Minibinder mutations against a bacterial cyclic nucleotide-binding domain-containing protein

Target sequence: MIKAGVLKDLDVFRAFSDVQLEGLSKIIKKRTFEKGALVYKRSYRADRIYLVTKGLVGLDKLEPGEKIGISVEHREKGELFGTACFMKPQEYTLTAVCQKDTEVVAIDADKLGELCKDDPDLGYKFMKEVAQIYFERYKAAKRQIHEMVRTPTVITALSG

Starting binder sequence: NKKLLKLKKIILSKLMQFIIYFMKKYFSPYAKASKESRKKLIKLFKKVINSSEKSAKKNEKELRDFIKKNLDGIDVFADLLMDLVKEFDKNQ

This is the structural model for those sequences.
Amino acid sequence: MIKAGVLKDLDVFRAFSDVQLEGLSKIIKKRTFEKGALVYKRSYRADRIYLVTKGLVGLDKLEPGEKIGISVEHREKGELFGTACFMKPQEYTLTAVCQKDTEVVAIDADKLGELCKDDPDLGYKFMKEVAQIYFERYKAAKRQIHEMVRTPTVITALSG
Amino acid sequence: NKKLLKLKKIILSKLMQFIIYFMKKYFSPYAKASKESRKKLIKLFKKVINSSEKSAKKNEKELRDFIKKNLDGIDVFADLLMDLVKEFDKNQ
Repeated sequence: MIKAGVLKDLDVFRAFSDVQLEGLSKIIKKRTFEKGALVYKRSYRADRIYLVTKGLVGLDKLEPGEKIGISVEHREKGELFGTACFMKPQEYTLTAVCQKDTEVVAIDADKLGELCKDDPDLGYKFMKEVAQIYFERYKAAKRQIHEMVRTPTVITALSG
Repeated sequence: NKKLLKLKKIILSKLMQFIIYFMKKYFSPYAKASKESRKKLIKLFKKVINSSEKSAKKNEKELRDFIKKNLDGIDVFADLLMDLVKEFDKNQ
């Protein structure tokens, strides 16, 4: 069982009240994975958002059935992933691959929604954390574009 | 820079879709709103995202006025969208 105290220590939940963390702790499930295991697959129904509590997750554009993918993002302790459960279509857009032995907590999107209906402030705080993920994605992609312009050899390789 | 502008537009559109989906599923004031009000809000969000330097202030005011009259309680989501737009503009 995951205790609210474990959640409280994570930066993503810094602004959450003790009551809100207690509510979340009742709906989360702990999951453990060995290196190489998949948390979820691209194109599958997205019904959960995840948080890394230990280890490292790579997010790859690997299609179901493909052997090798290139990680486009990584998630470390304290970071959320699987936000496609809040999107249309409600399908994961990347495959989540454990890069080492990993622990996560899983939050069912429907159960989270029931909590948010009773506590709109919880919904706002959670949305703010998810929006920050997308802003960080923008900043990372911006750096990649700037690095390609500054490194002509890399740009040529990507063009080929 | 065309690549950066395209990237900004894509990410802001995804954030708008996320905010709208989240509000519809999890936030009663939006979920209980009329179909017409929800369509108008989406249109106003799009206007804000696509604002020029000259139109940004007008489009923000139009959005906030509409929310105040028709969808009281979702101001925080407009604040989030506006904060994100401002952050993208700083990082051009």

Every structure and outcome here is a computed prediction, and nothing has been measured in a laboratory.

1. In this binder, F18N is predicted to reduce binding. Phe18, on the binder's helix 1, rests among the target's Phe86, Met87, Met127 and Val130, a thoroughly hydrophobic group. Asparagine is smaller and polar, so it likely leaves part of that space empty and offers an amide where there is little to hydrogen-bond with. The mutant cannot be placed reliably on the target, and Phe18 stays.

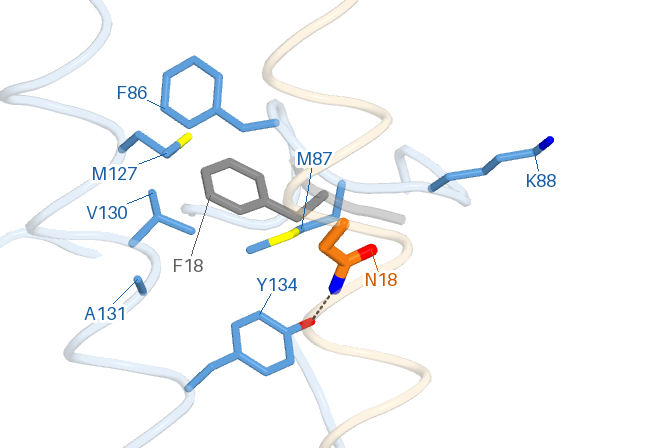
F18N near the target's Phe86, Met87, Met127 and Val130, with the old side chain in gray, the new one in orange and target residues in blue. The close-ups each come from a single predicted structure, whose polar contacts are dashed; the discussion ignores those that don't recur across predictions.

2. Together, F27K, L80Q and F88H probably impair binding severely, according to the prediction. In the starting binder, loop residue Phe27 lies against the target's Pro120, while on helix 5 Leu80 meets the target's Met127 and Phe88 meets its Phe135 and Tyr138. Each mutation puts a charged or more polar side chain at a nonpolar contact, which plausibly explains the loss. No dependable pose emerges and the effects cannot be separated. None is kept.

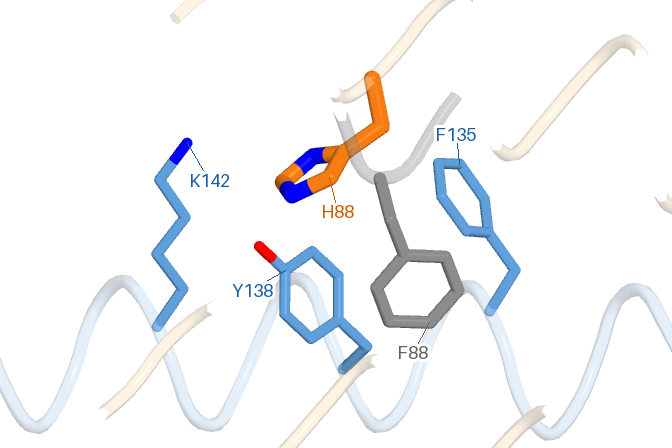
F88H beside the target's Phe135, Tyr138 and Lys142, with the mutant laid onto the earlier design's pose.

3. Once L15M, F77Y and E87W are made, the binder is expected to grip the target more loosely than the best design so far does. Before the change, the binder's Leu15 touches the target's Ala131 and Tyr134, Phe77 touches Met127, and Glu87 lies along Phe135. The first two mutations look mild, though methionine is more flexible than leucine and tyrosine brings a hydroxyl that may need a partner. Tryptophan adds considerable bulk. With the mutant's position uncertain, the contacts do not reveal the cause, and all three are dropped.

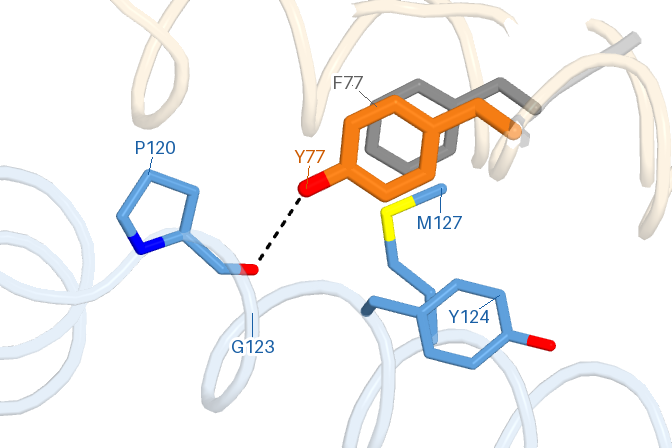
F77Y with the target's Pro120, Gly123, Tyr124 and Met127.

4. The V76R mutant is predicted to associate with the target more readily than the best design so far. Val76, on the binder's helix 5, contacts only the target's Tyr124. Arginine keeps that contact and also reaches the target's Asp121 to form a salt bridge. The gain likely comes from a side chain that does both jobs, with a hydrocarbon stem for the ring and a positive tip for the acid. V76R is carried forward.

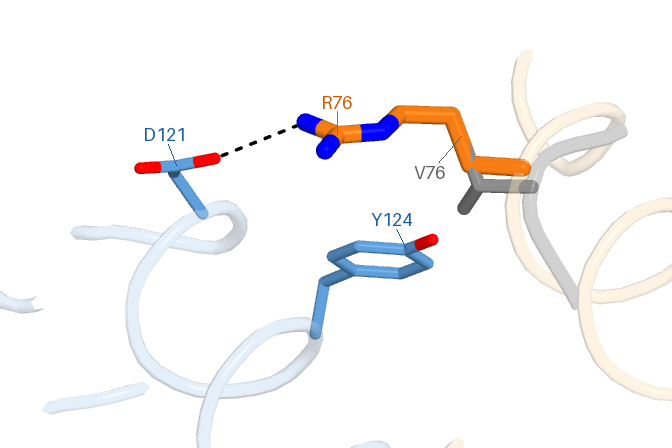
V76R with the target's Asp121 and Tyr124.

5. Q92R does not appreciably alter predicted binding. The binder's last residue, Gln92, only grazes the target's Tyr138 and Lys142. The arginine mutant makes a backbone hydrogen bond to Lys142, while elsewhere the binder's Ile11 loses contact with the target's Tyr134. A backbone bond needs no particular side chain, and a chain end is often mobile, so there may be little to gain here. Gln92 stays.

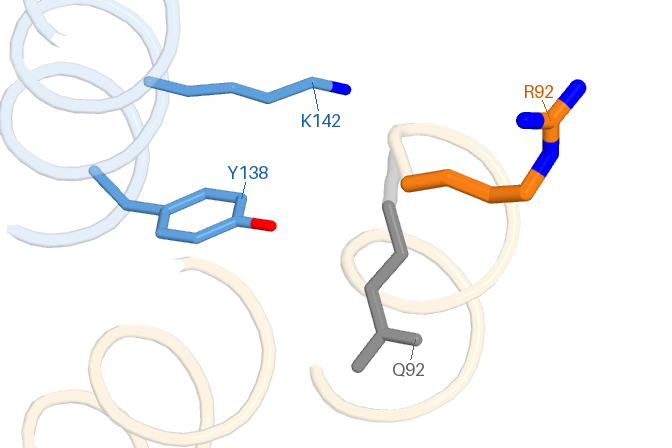
Q92R with the target's Tyr138 and Lys142.

6. The combination of L15N, I19L and L80H is predicted to weaken binding sharply. The binder's Leu15 normally covers the target's Ala131 and Tyr134, Ile19 touches Met127, and Leu80 lies against Met127 and Lys128. I19L preserves hydrophobic character, whereas the other two bring polar groups onto a largely nonpolar stretch of target helix. That makes them the likelier causes, but neither is tested alone and the model finds no convincing pose. The mutant is discarded.

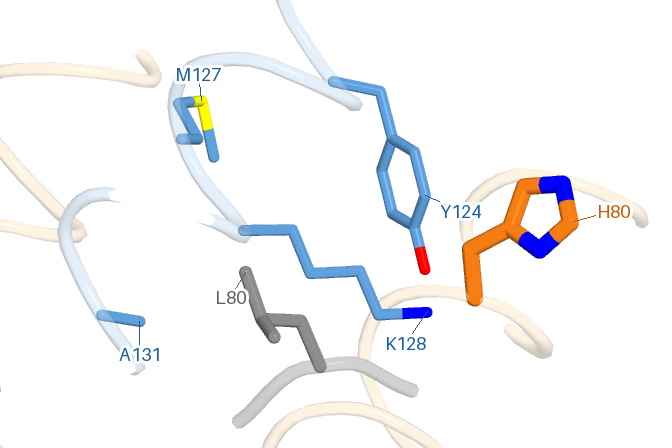
L80H near the target's Tyr124, Met127, Lys128 and Ala131, with the mutant laid onto the earlier design's pose.

7. With L4F, I11Y and E87K in place, the binder is expected to hold the target more tightly than the best design so far does. On helix 1, Phe4 meets the same target residues as the leucine did: Lys142, Ile145 and His146. Ile11 touched the target's Tyr134, Tyr138 and Ala157, and Tyr11 instead lies against Arg137, Tyr138 and Ala141. On helix 5, Lys87 retains the glutamate's contact with the target's Phe135 and adds a hydrogen bond to Gln132. The binder's Leu7 also gains contact with the target's Lys142, and its Asn91 with Phe135. Broader aromatic surfaces could help, as could removing an acid near a target helix rich in basic residues, but no single mutation can be credited. All three are carried forward.

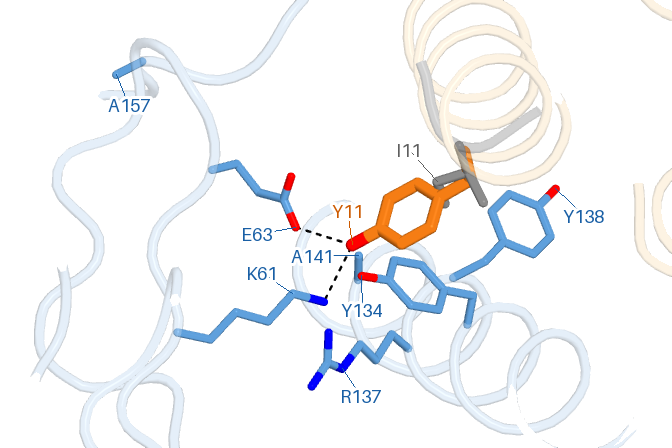
I11Y with target residues including Tyr134, Arg137, Tyr138, Ala141 and Ala157.

8. The mutant carrying F4Q, Y11L and L15R is predicted to associate far less readily than the best design so far. It gives up the binder's ring at position 4, next to the target's Ile145, and the ring at position 11, next to Arg137, Tyr138 and Ala141. It also puts a charge where Leu15 meets the target's Ala131 and Tyr134. The likely result is poorer hydrophobic contact along much of helix 1, although there is no trustworthy pose to confirm this. None is adopted.

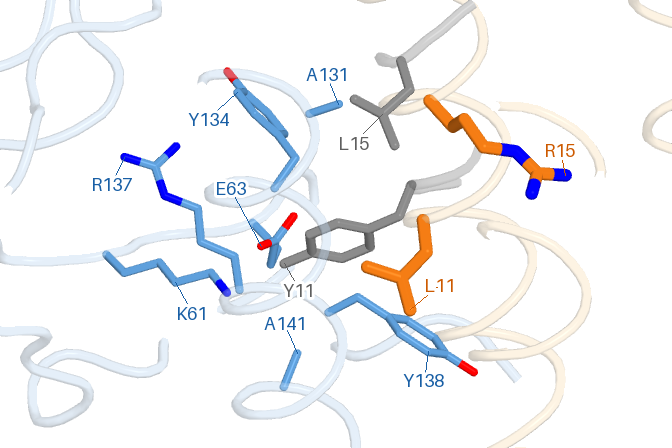
Y11L and L15R near the target's Ala131, Tyr134, Arg137, Tyr138 and Ala141, with the mutant laid onto the earlier design's pose.

9. In this binder, N91Y leaves predicted binding about the same. Asn91, at the end of helix 5, touches the target's Phe135 and Lys139 and makes a backbone hydrogen bond to Lys142. Tyrosine preserves all of this and also leans against Lys142. The extra contact brings no clear benefit, perhaps because it is at the exposed edge of the interface. Asn91 is retained.

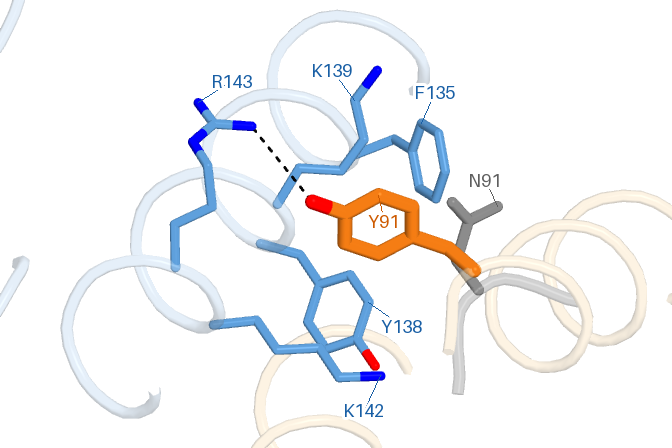
N91Y with the target's Phe135, Tyr138, Lys139, Lys142 and Arg143.

10. K8L, Y26K and N91D together probably impair binding greatly in the model. On helix 1, the binder's Lys8 lies along the target's Tyr138, and Tyr26 touches Phe86 and Gly113 while hydrogen-bonding to the backbone of Ala109. Lysine at 26 trades that ring for a positive charge, leucine at 8 removes a charge, and aspartate at 91 adds a negative one near the target's Lys139 and Lys142. The mutant has no reliable pose, and the earlier contacts do not single out a cause. It is set aside.

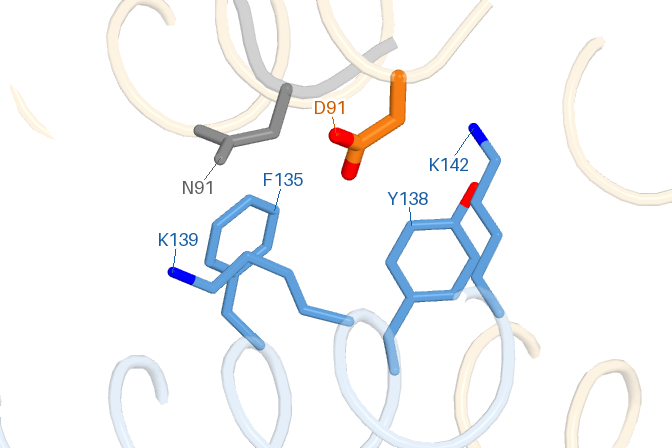
N91D with the target's Phe135, Tyr138, Lys139 and Lys142.

11. Once L7F is made, the binder is predicted to grip less tightly than the best design so far does. Leu7, on helix 1, nestles among the target's Tyr138, Ala141, Lys142 and Ile145. Phenylalanine keeps only the contact with Ile145. The larger, rigid ring seems unable to settle where leucine does, so being hydrophobic is not enough at this position. Leu7 stays.

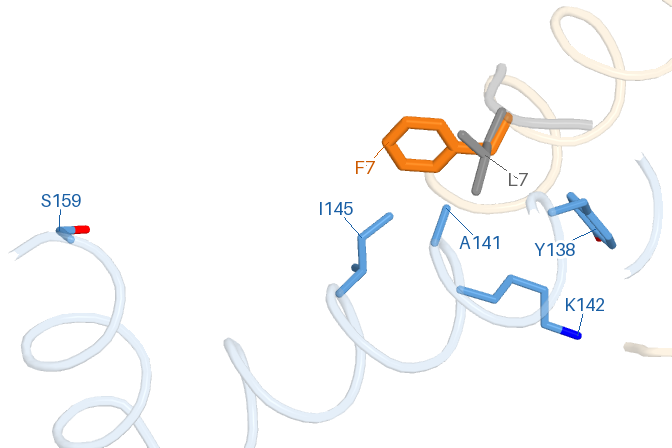
L7F with the target's Tyr138, Ala141, Lys142, Ile145 and Ser159.

12. The L7M mutant is expected to associate about as readily as the best design so far. Methionine reproduces the binder leucine's contacts with the target's Tyr138, Ala141, Lys142 and Ile145. Set beside L7F, this suggests the site takes an aliphatic chain of about leucine's size more easily than a ring. Farther away, the binder's Tyr21 loses its hydrogen bond to the target's Gln90 without evident cost. The mutation is not kept.

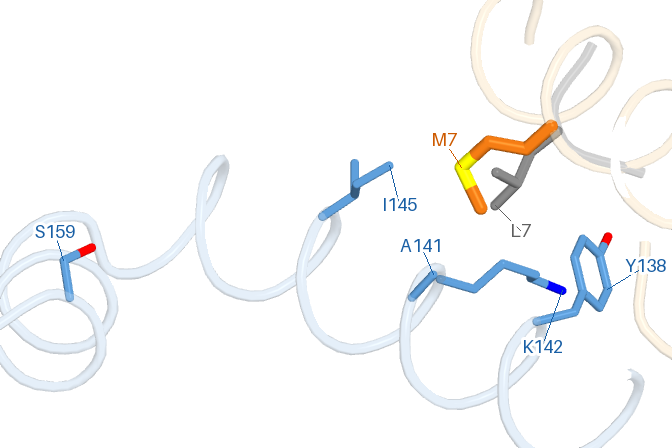
L7M with the target's Tyr138, Ala141, Lys142, Ile145 and Ser159.

13. Y26N has little effect on predicted binding. Asparagine, at the end of the binder's helix 1, still touches the target's Gly113 but loses tyrosine's contact with Phe86 and its hydrogen bond to the backbone of Ala109. Meanwhile the binder's Tyr11 picks up the target's Tyr134. Either that compensates or the lost contacts contribute little. Removing this ring is therefore unlikely by itself to explain mutant 10, though lysine could be less welcome than asparagine. Tyr26 remains.

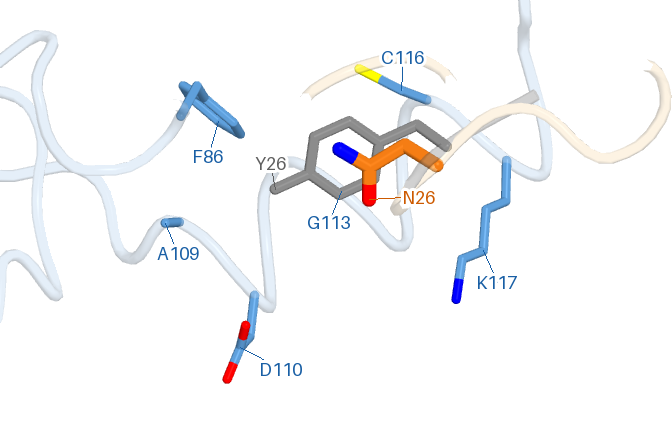
Y26N with the target's Phe86, Ala109, Asp110, Gly113, Cys116 and Lys117.

14. N91E probably makes no difference to binding, by the model's estimate. Glutamate keeps the binder asparagine's contacts with the target's Phe135, Lys139 and Lys142, and adds a contact with Tyr138 and a salt bridge to Lys142. At the far end of the interface, the binder's Tyr21 loses its bond to the target's Gln90, and Tyr26 parts from Phe86 and Ala109. These losses may offset the gain, or an exposed salt bridge may simply be worth little. Position 91 appears to tolerate an acid, but Asn91 is kept.

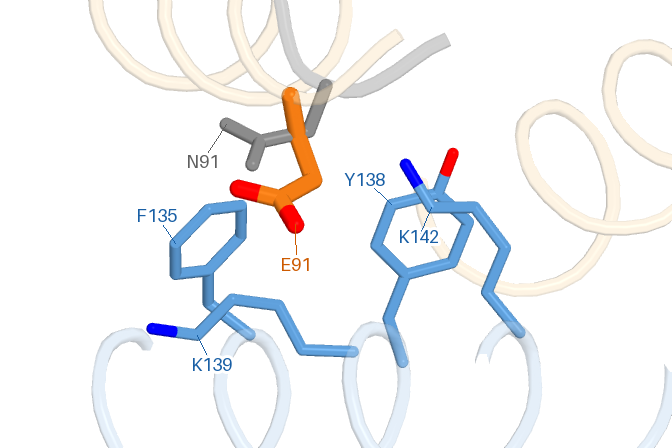
N91E with the target's Phe135, Tyr138, Lys139 and Lys142.

15. With L84M, the binder is expected to grip the target more firmly than the best design so far does. Leu84, on helix 5, touches only the target's Ala131, while the longer, unbranched methionine reaches Phe135 too. Elsewhere, the binder's Lys14 gains contact with the target's Tyr134, Tyr26 with Lys117, and Leu80 with Ala131. The salt bridge from the binder's Lys25 to the target's Asp110 disappears, as does Tyr26's bond to Ala109. Fuller nonpolar contact in the middle of the interface seems to outweigh these peripheral polar bonds. L84M is carried forward.

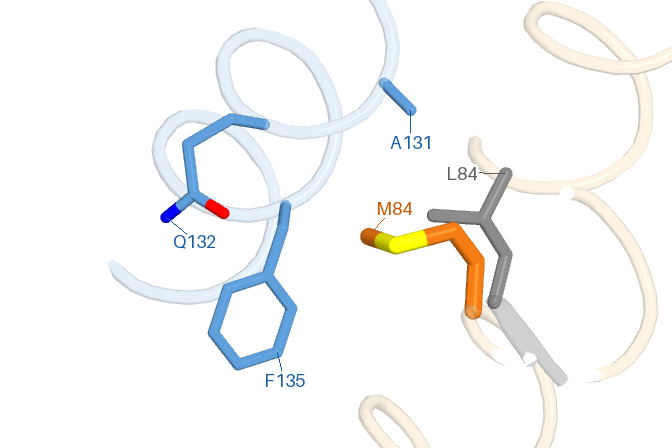
L84M with the target's Ala131, Gln132 and Phe135.

16. The mutant combining K8V, Y21L and K87W is predicted to associate much less readily than the best design so far. Valine shortens the binder side chain that lies along the target's Tyr138. Leucine replaces the ring that spans the target's Phe86, Met87 and Lys88, and tryptophan replaces the lysine that bonds to Gln132 and touches Phe135. Any of these could matter, and the mutant's placement is too uncertain to say which. Trp87 also appears in mutant 3, but never alone. All three are rejected.

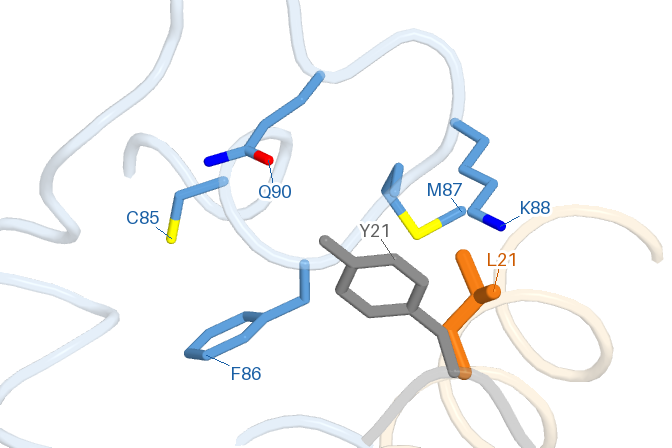
Y21L with the target's Cys85, Phe86, Met87, Lys88 and Gln90.

The best design overall is mutant 15, which carries L4F, I11Y, V76R, L84M and E87K. Its interface is modelled with confidence, and its predicted binding is far better than that of the starting binder.

Final binder sequence: NKKFLKLKKIYLSKLMQFIIYFMKKYFSPYAKASKESRKKLIKLFKKVINSSEKSAKKNEKELRDFIKKNLDGIDRFADLLMDMVKKFDKNQ

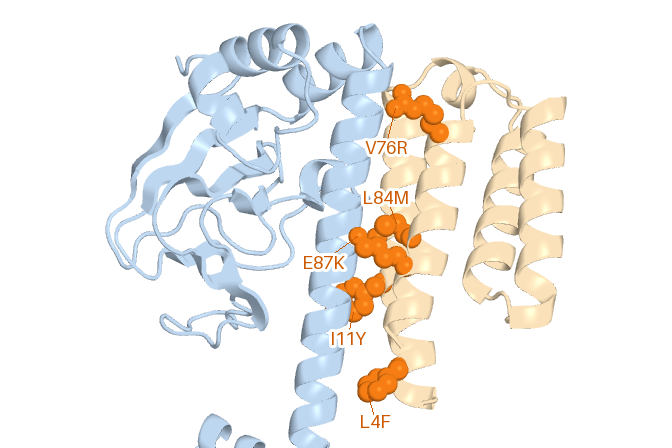
The whole final complex, with the target in pale blue, the binder in pale orange and side chains that differ from the start as orange spheres.

The predictions favor a binder whose helices 1 and 5 cover a long, mostly hydrophobic strip of the target, running from Phe86 and Met127 through Ala131, Tyr134, Phe135 and Tyr138 to Ile145. Two binder positions have direct support from single mutations: a large hydrophobic side chain such as phenylalanine at 18, and leucine or methionine at 7. Phe22 joins Phe18 against the target's Phe86 and Met127, though it is untested. Nonpolar residues at binder positions 15, 27, 80 and 88, and the ring at 21, look worth keeping on the evidence of combined mutations.

The clearest predicted gains come from longer side chains that keep a contact and reach another: the binder's Arg76 to the target's Asp121, and its Met84 to Phe135. The binder's Phe4, Tyr11 and Lys87 are favored as a set. Positions 26, 91 and 92 tolerate the single changes tried without improving. The predictions argue against polar or charged residues in the hydrophobic center, against phenylalanine at 7 and, more tentatively, against tryptophan at 87.